# Mutating a minibinder against a Streptomyces STAS domain-containing protein

Target, a STAS domain-containing protein from Streptomyces: MYDVTTELHGRSATLTPRGDIDHDSLDHLRSCLTGLPDTVAEIIWDLHAVTFVDVAGLHLLSTPTLPAQITLTSLPPQAARLLETAHATFPDQGWDRHLATPEEPRHRAHKRPKQPDTGPQV

Starting binder: PISEEIKKIFKLNRIVYSEGGGLSEKNIEKFIKSFIYSVPIILGIKLTYEEAKEIAKEQGLIQ

Modelled complex:
């Protein structure tokens, strides 16, 4: 992992990690989470710049940060496949909360100007 | 708890590093570290580096 950008907008925090998310990244990612104001109700992991994620990294991203709700956006294909497999392997660990639809995020073939729900994808 | 559940975590890590370009000499060390970090996160038990290497030998990842 090279860097994490944090943007606060009201009660939402968007964290944008860049590069690899692995065991060496965990302490930094945890610090980003614990450093968020208590008023944050939504945490959005924008993963568009993530090139690789390992099991420990994906677990951290998927783990609830109460009371805030966690959303993963722009999930790389490698991370999506790992998430599906982790859910199949450990069904009781909440991996499926990020798999409501196992298909990729909707493509922007038809414009939806008021709903950028999966992050800045073309 | 160290047999089946730990094997499941080992398998998850193996999938990650197989799809990420296969298991090279460089990736074996990253694999072992990822495995060590995954076990306490998922299971709440600790695994030493030496124990992780022994499991990797038993699972055929290293000799």
């Amino acid at each position: 992992m090279y860097d994490v950008t944090t943007e606060l907008h009201g009660r939402s925090a968007t964290l944008t990690p860049r590069g690899d998310i692995d065991h060496d990244s965990l302490d930094h990612l945890r610090s980003c989470l614990t450093g968020l104001p208590d008023t944050v109700a939504e945490i959005i992991w924008d993963l568009h710049a993530v090139t690789f994620v390992d099991v420990a990294g994906l677990h951290l991203l998927s783990t609830p940060t109460l009371p805030a709700q966690i959303t993963l956006t722009s999930l790389p294909p490698q991370a999506a496949r790992l998430l599906e497999t982790a859910h199949a392997t450990f069904p009781d660990q909440g991996w499926d909360r990020h798999l409501a639809t196992p298909e990729e995020p909707r493509h922007r073939a038809h414009k939806r100007p008021k709903q950028p729900d999966t992050g800045p994808q073309v | 708890p160290i047999s089946e559940e730990i094997k499941k975590i080992f398998k998850l890590n193996r999938i990650v590093y197989s799809e990420g370009g296969g298991l090279s000499e460089k990736n074996i060390e990253k694999f072992i570290k990822s495995f060590i970090y995954s076990v306490p996160i998922i299971l709440g038990i600790k695994l030493t580096y030496e124990e992780a290497k022994e499991i990797a030998k038993e699972q055929g990842l290293i000799q």

All structures and outcomes here come from computational predictions of the binding interface, not from measurements.

## Both helices and the C-terminus

Problem: Is predicted binding to the target diminished in the binder's I41->M variant?

Solution: No, it is enhanced. On helix 2, I41 rests against target H59. M41 also reaches target A56 and L60 and forms a backbone hydrogen bond to H59. The longer, flexible side chain probably fills this largely nonpolar patch better. This variant becomes the parent, the best design so far, on which further mutations are made.

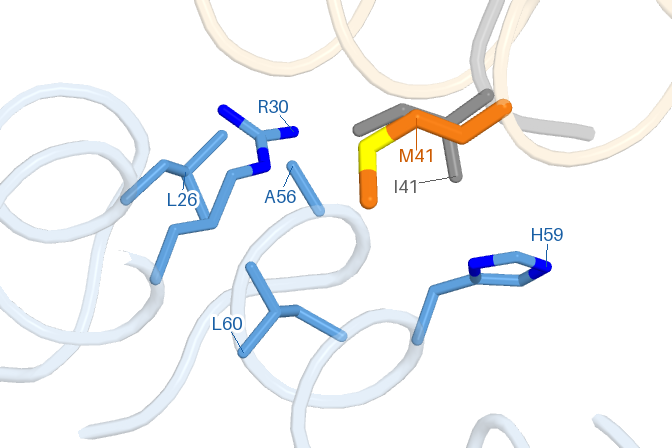
I41->M near target L26, A56, H59 and L60, with the old side chain gray, the new one orange and target residues blue. In every panel, a dashed line is a polar contact in that particular model; some don't hold up in repeat predictions, and the text doesn't count them.

Problem: Tell me whether the variant with K8->G, I9->D and V16->D gains or loses predicted affinity.

Solution: It loses a great deal, so the parent stays. On helix 1, K8 meets target T89 and F90, I9 meets F90, and V16 meets F52, D54 and L82. The variant cannot be placed reliably. Acidic groups may suit these mostly nonpolar partners poorly, and glycine may loosen the helix.

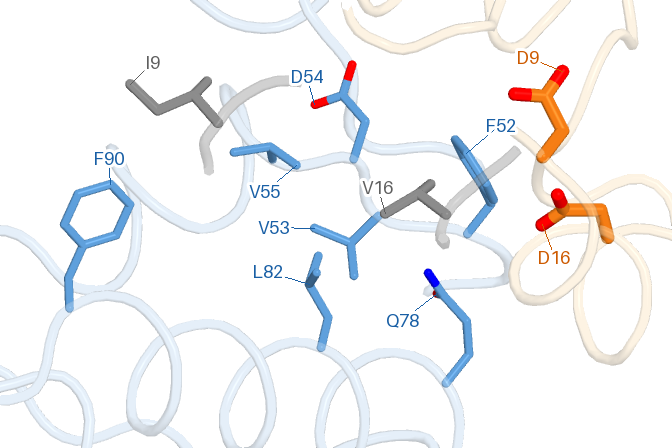
V16->D and I9->D overlaid on the parent's pose, near target F52, D54, L82 and F90.

Problem: Would a variant with K8->I, L12->E and L43->M be expected to bind more weakly than the parent, or more strongly?

Solution: Much more weakly, and it is discarded. The parent's L12 nestles among target T85, A86, T89 and F90, with binder K8 alongside and L43 grazing F90. No dependable binding mode emerges. Burying a charge at position 12 is a plausible cause, though the mutations are not separated.

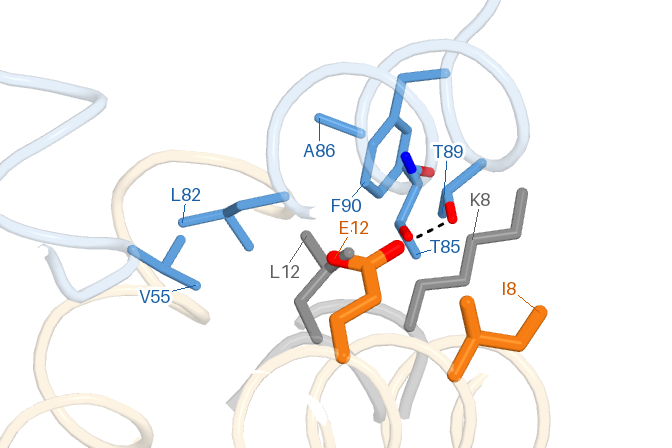
L12->E and K8->I near target T85, A86, T89 and F90.

Problem: Following Q63->N, how does the binder compare with the parent in modelled binding?

Solution: It binds comparably, and Q63 stays. Neither amide makes lasting contact with the target from this C-terminal position.

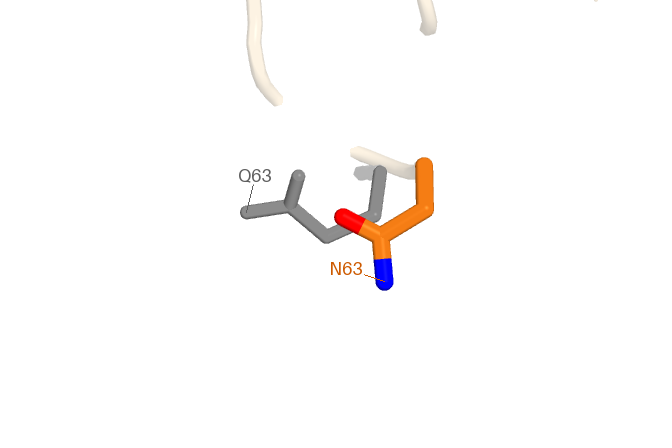
Q63->N, with no target residue close enough to draw.

Problem: Assess whether K30->R damages predicted binding.

Solution: It doesn't; binding is stable, and the parent keeps K30. The lysine only brushes target H23, whereas arginine forms salt bridges with target D20 and D22 and lies against F52. Binder Y17 and S34 gain hydrogen bonds too. These additions bring no clear benefit, perhaps because water competes for exposed polar groups.

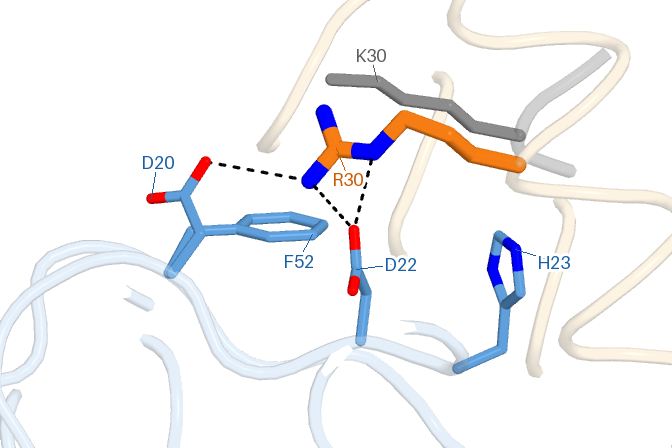
K30->R near target D20, D22, H23 and F52.

## Around target V55 and F90

Problem: Is computed binding diminished in the variant with I9->R, L12->K and N13->Y?

Solution: Yes, greatly, and the parent stands. Binder I9 and L12 originally share target F90, while N13 touches target V55. The variant's position on the target is uncertain. Charges may fit that nonpolar surface badly, and tyrosine may crowd it.

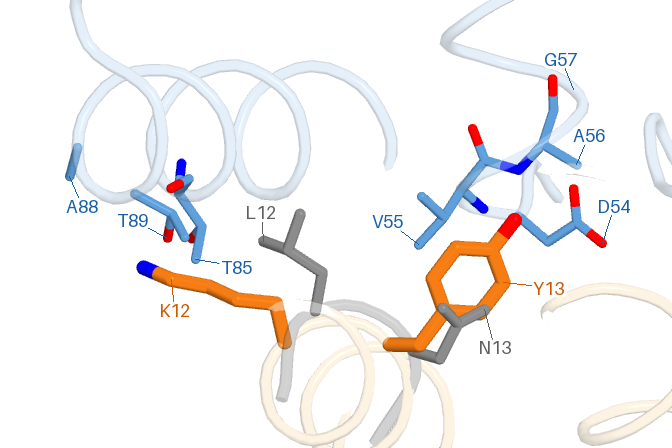
L12->K and N13->Y overlaid on the parent's pose, near target D54, V55, T85 and T89.

Problem: Tell me whether the I9->N variant gains or loses predicted affinity.

Solution: Neither; affinity is about unchanged, and I9 stays. Asparagine keeps isoleucine's contact with target F90. Binder L12 picks up target L82 and binder L43 settles against F90, while binder Y17 leaves target D54. Position 9 apparently tolerates a neutral polar group.

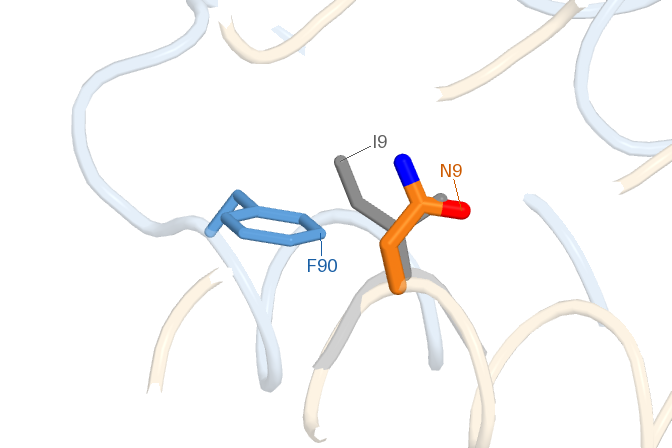
I9->N beside target F90.

Problem: Would I9->R, K33->L and S38->R together make predicted binding weaker or stronger than the parent's?

Solution: Far weaker, so none is kept. In the parent, I9 contacts target F90, K33 contacts target H23, and S38 sits against target V55 and A56. The variant yields no trustworthy complex. Arginine may be too large for the serine's space, although the other mutations could contribute.

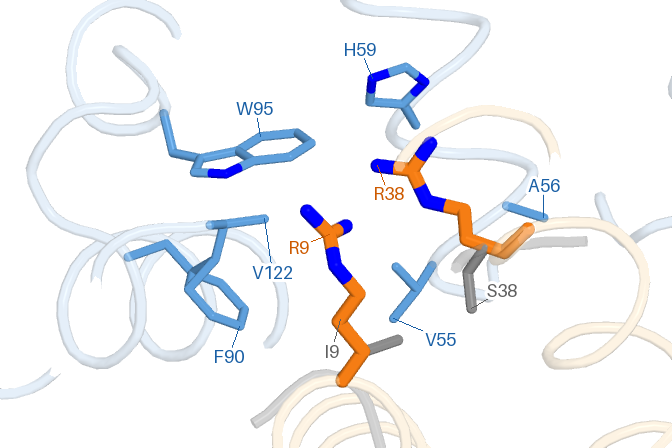
S38->R and I9->R near target V55, A56, H59 and F90.

Problem: Following K8->W, how does the binder's expected binding compare with the parent's?

Solution: It is far worse, and K8 stays. Lysine lies along target T89 and F90, but with tryptophan the binder finds no convincing placement. A flexible chain may fit where a broad, rigid ring cannot, even beside an aromatic partner.

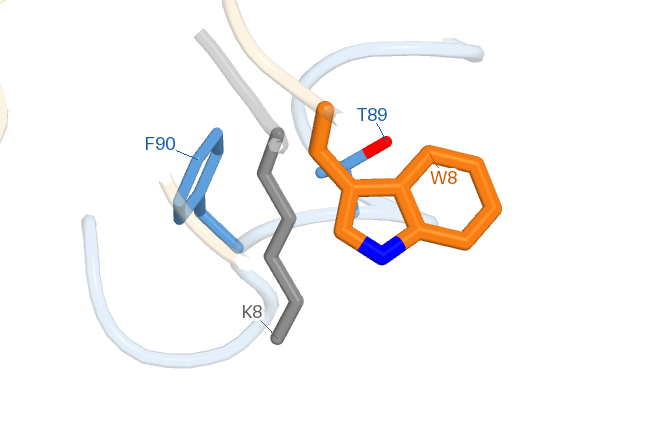
K8->W beside target T89 and F90.

## Helix 2 and the end of helix 1

Problem: Assess whether combining G21->K, Y37->K and I42->V damages modelled binding.

Solution: It doesn't; binding improves greatly, and this is the new parent. G21 has no steady partner, whereas K21 forms a salt bridge with target D20 and leans on F52. K37 keeps tyrosine's contact with target L26 but loses H23. V42, like isoleucine, meets target H59 and F90, and binder E5 also reaches F90. The new contacts at 21 offer an explanation, but no variant isolates them.

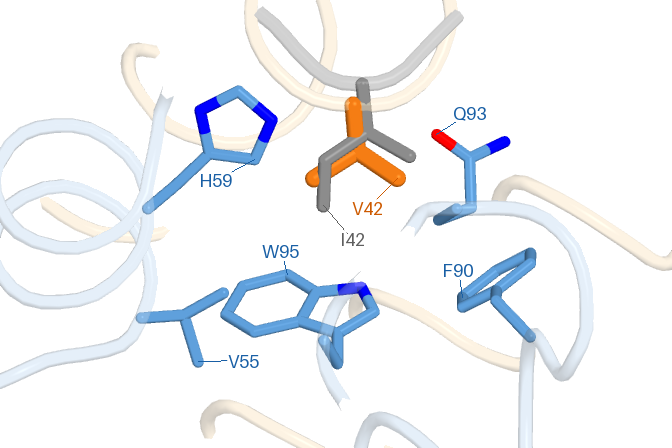
I42->V near target V55, H59, F90, Q93 and W95.

Problem: Is predicted binding diminished in the variant with S34->T, K37->A and S38->D?

Solution: Yes, sharply, and the variant is dropped. T34 preserves serine's hydrogen bond to target D54, but A37 loses target L26, and D38 keeps target V55 while losing A56. Binder M41 also loses A56 and its hydrogen bond to target H59. Reduced packing and a charge beside V55 may outweigh new contacts from binder L12 and Y17.

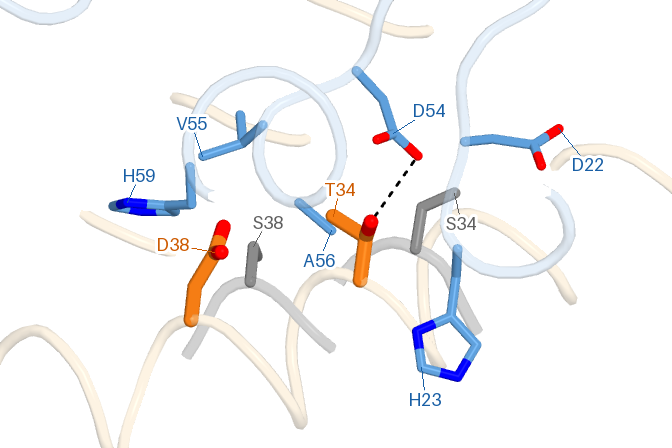
S34->T and S38->D near target H23, D54, V55 and A56.

Problem: Tell me whether the S34->N variant gains or loses computed affinity.

Solution: It loses heavily, so S34 stays. Serine hydrogen-bonds to target D54. Asparagine still touches D54 but bonds to the backbone of target A56 instead. Binder Y17 gains a bond to D54 without rescuing the variant, suggesting that the small hydroxyl side chain at 34 is hard to replace.

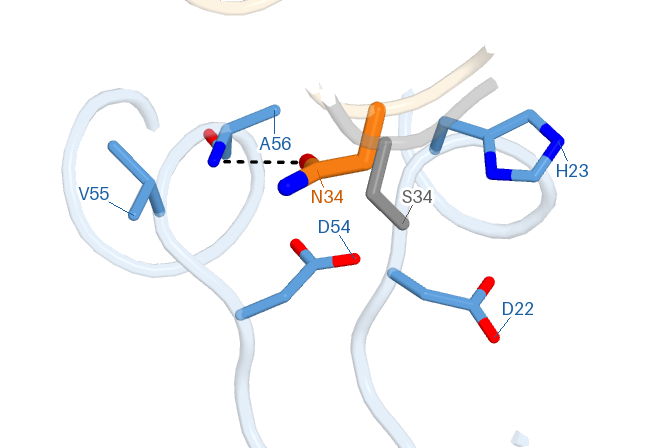
S34->N near target H23, D54, V55 and A56.

## Along helix 1

Problem: Would a variant with E5->P, L12->I and Y17->M be expected to bind more weakly than the parent, or more strongly?

Solution: Much more weakly, and the parent is retained. P5 only skims target F90, which E5 contacts. I12 keeps target T85 but trades A86 and F90 for V55 and T89, and M17 loses tyrosine's contact with target F52. Lost aromatic packing may be responsible, and proline may also disturb the helix.

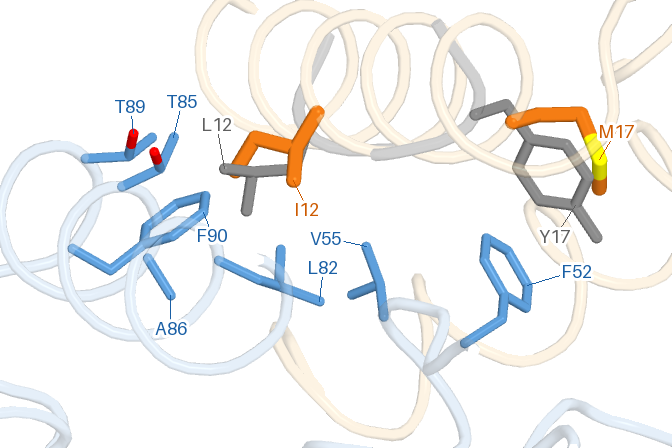
L12->I and Y17->M near target F52, V55, T85, A86 and F90.

Problem: Following V16->A, how does the binder compare with the parent in predicted binding?

Solution: It binds better and becomes the parent. Valine touches target F52, D54 and L82; alanine keeps L82 and adds a backbone hydrogen bond to target Q78. Binder K37 and M41 gain target A56 and L26, respectively. The smaller side chain may let the binder settle closer.

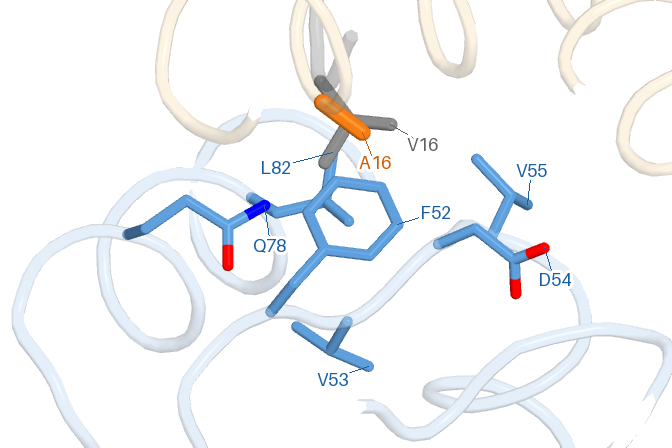
V16->A near target F52, D54, Q78 and L82.

Problem: Assess whether E19->S damages computed binding.

Solution: It doesn't; binding holds steady, and E19 stays. Glutamate forms a salt bridge with target R81, while serine scarcely reaches target Q78 and R81. That bridge seems to add little.

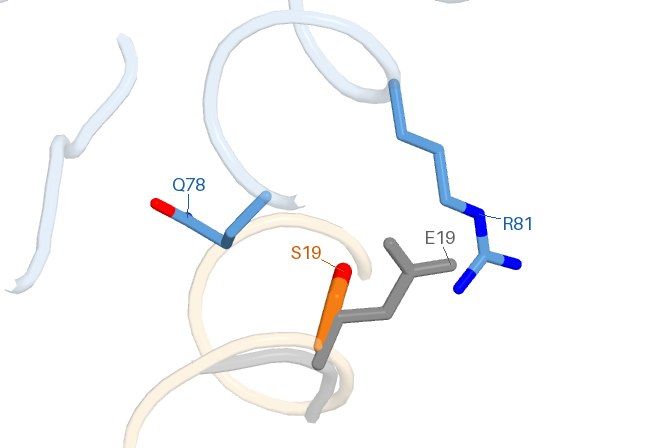
E19->S near target Q78 and R81.

## Around target F90 and H23

Problem: Is predicted binding diminished in the variant with I9->L, K30->R and V42->I?

Solution: No, it is enhanced, and all three enter the parent. L9 retains target F90. I42 keeps valine's contacts with target H59, F90 and Q93 and adds V55 and W95, while binder L12 gains target V55 and L82. R30 loses the salt bridges that K30 makes in this background with target D22 and D24, and binder S34 loses a hydrogen bond to target H23. Fuller nonpolar packing probably outweighs these losses.

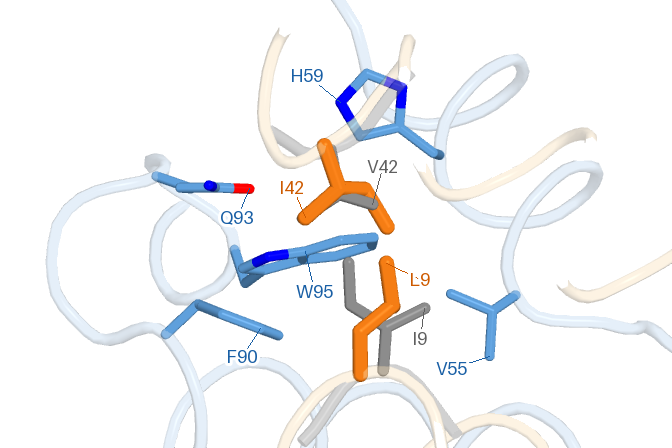
V42->I and I9->L near target V55, H59, F90, Q93 and W95.

Problem: Tell me whether the K33->L variant gains or loses modelled affinity.

Solution: Neither; it is about the same, and K33 stays. Both side chains rest on target H23, so the charge appears unnecessary.

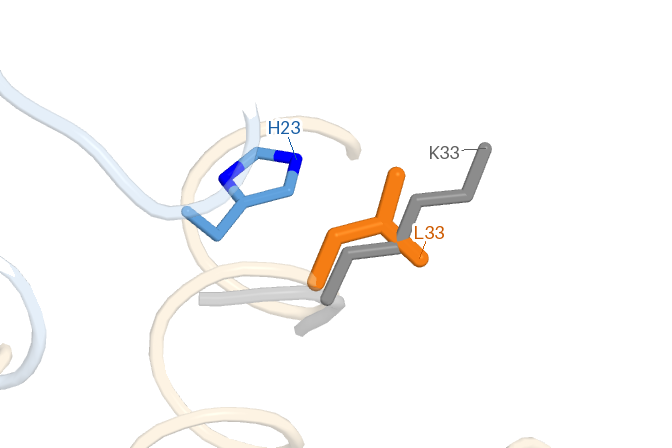
K33->L beside target H23.

Problem: Would the R30->K variant be predicted to bind more weakly than the parent, or more strongly?

Solution: Probably neither; they are roughly equal, and R30 stays. Arginine grazes target H23, and lysine grazes target D22 and H23. This reversal suggests that the parent's latest gain comes from I9->L, V42->I or both.

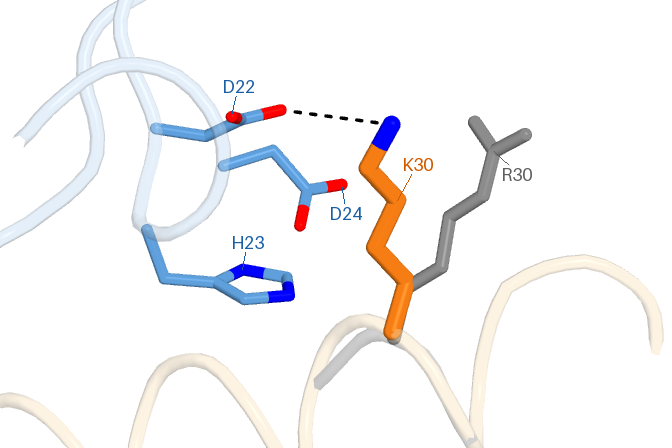
R30->K near target D22, H23 and D24.

## The whole interface

The best design overall: PISEEIKKLFKLNRIAYSEGKGLSEKNIERFIKSFIKSVPMILGIKLTYEEAKEIAKEQGLIQ

It carries I9->L, V16->A, G21->K, K30->R, Y37->K and I41->M, with position 42 back to isoleucine. It is predicted to bind far better than the starting binder, through a confidently modelled interface.

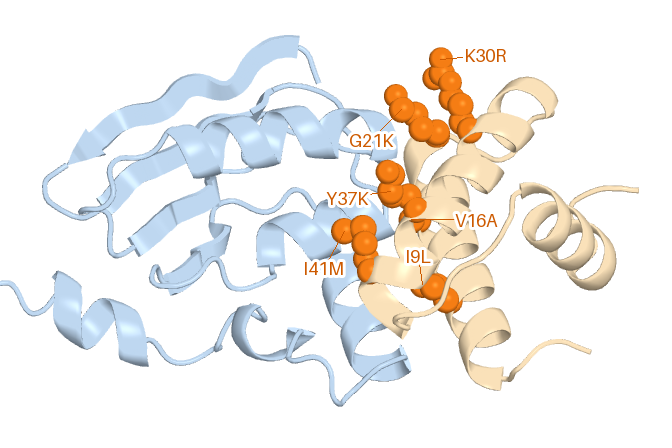
The final complex, with the target pale blue, the binder pale orange and side chains that differ from the start as orange spheres.

The predictions favor nonpolar packing from both binder helices. On helix 1, that means L12 against target V55, L82, T85, A86 and F90, and a small alanine at 16 beside target L82. On helix 2, it means methionine at 41 against target L26, A56 and H59, and probably isoleucine at 42 reaching target V55, F90 and W95.

Around this core, they favor serine at 34 bonding to target D54 and a flexible lysine at 8. Combined mutations also point, less certainly, to a small residue at 38, an aromatic ring at 17 on target F52, and lysines at 21 and 37 by target D20 and L26, respectively. Binder positions 9, 19, 30, 33 and 63 tolerate the single mutations tried, and extra salt bridges do not reliably help.

The predictions argue most directly against tryptophan at 8 and asparagine at 34. They also disfavor every variant that places a charge at 9, 12, 16 or 38, though those charges always arrive with other mutations.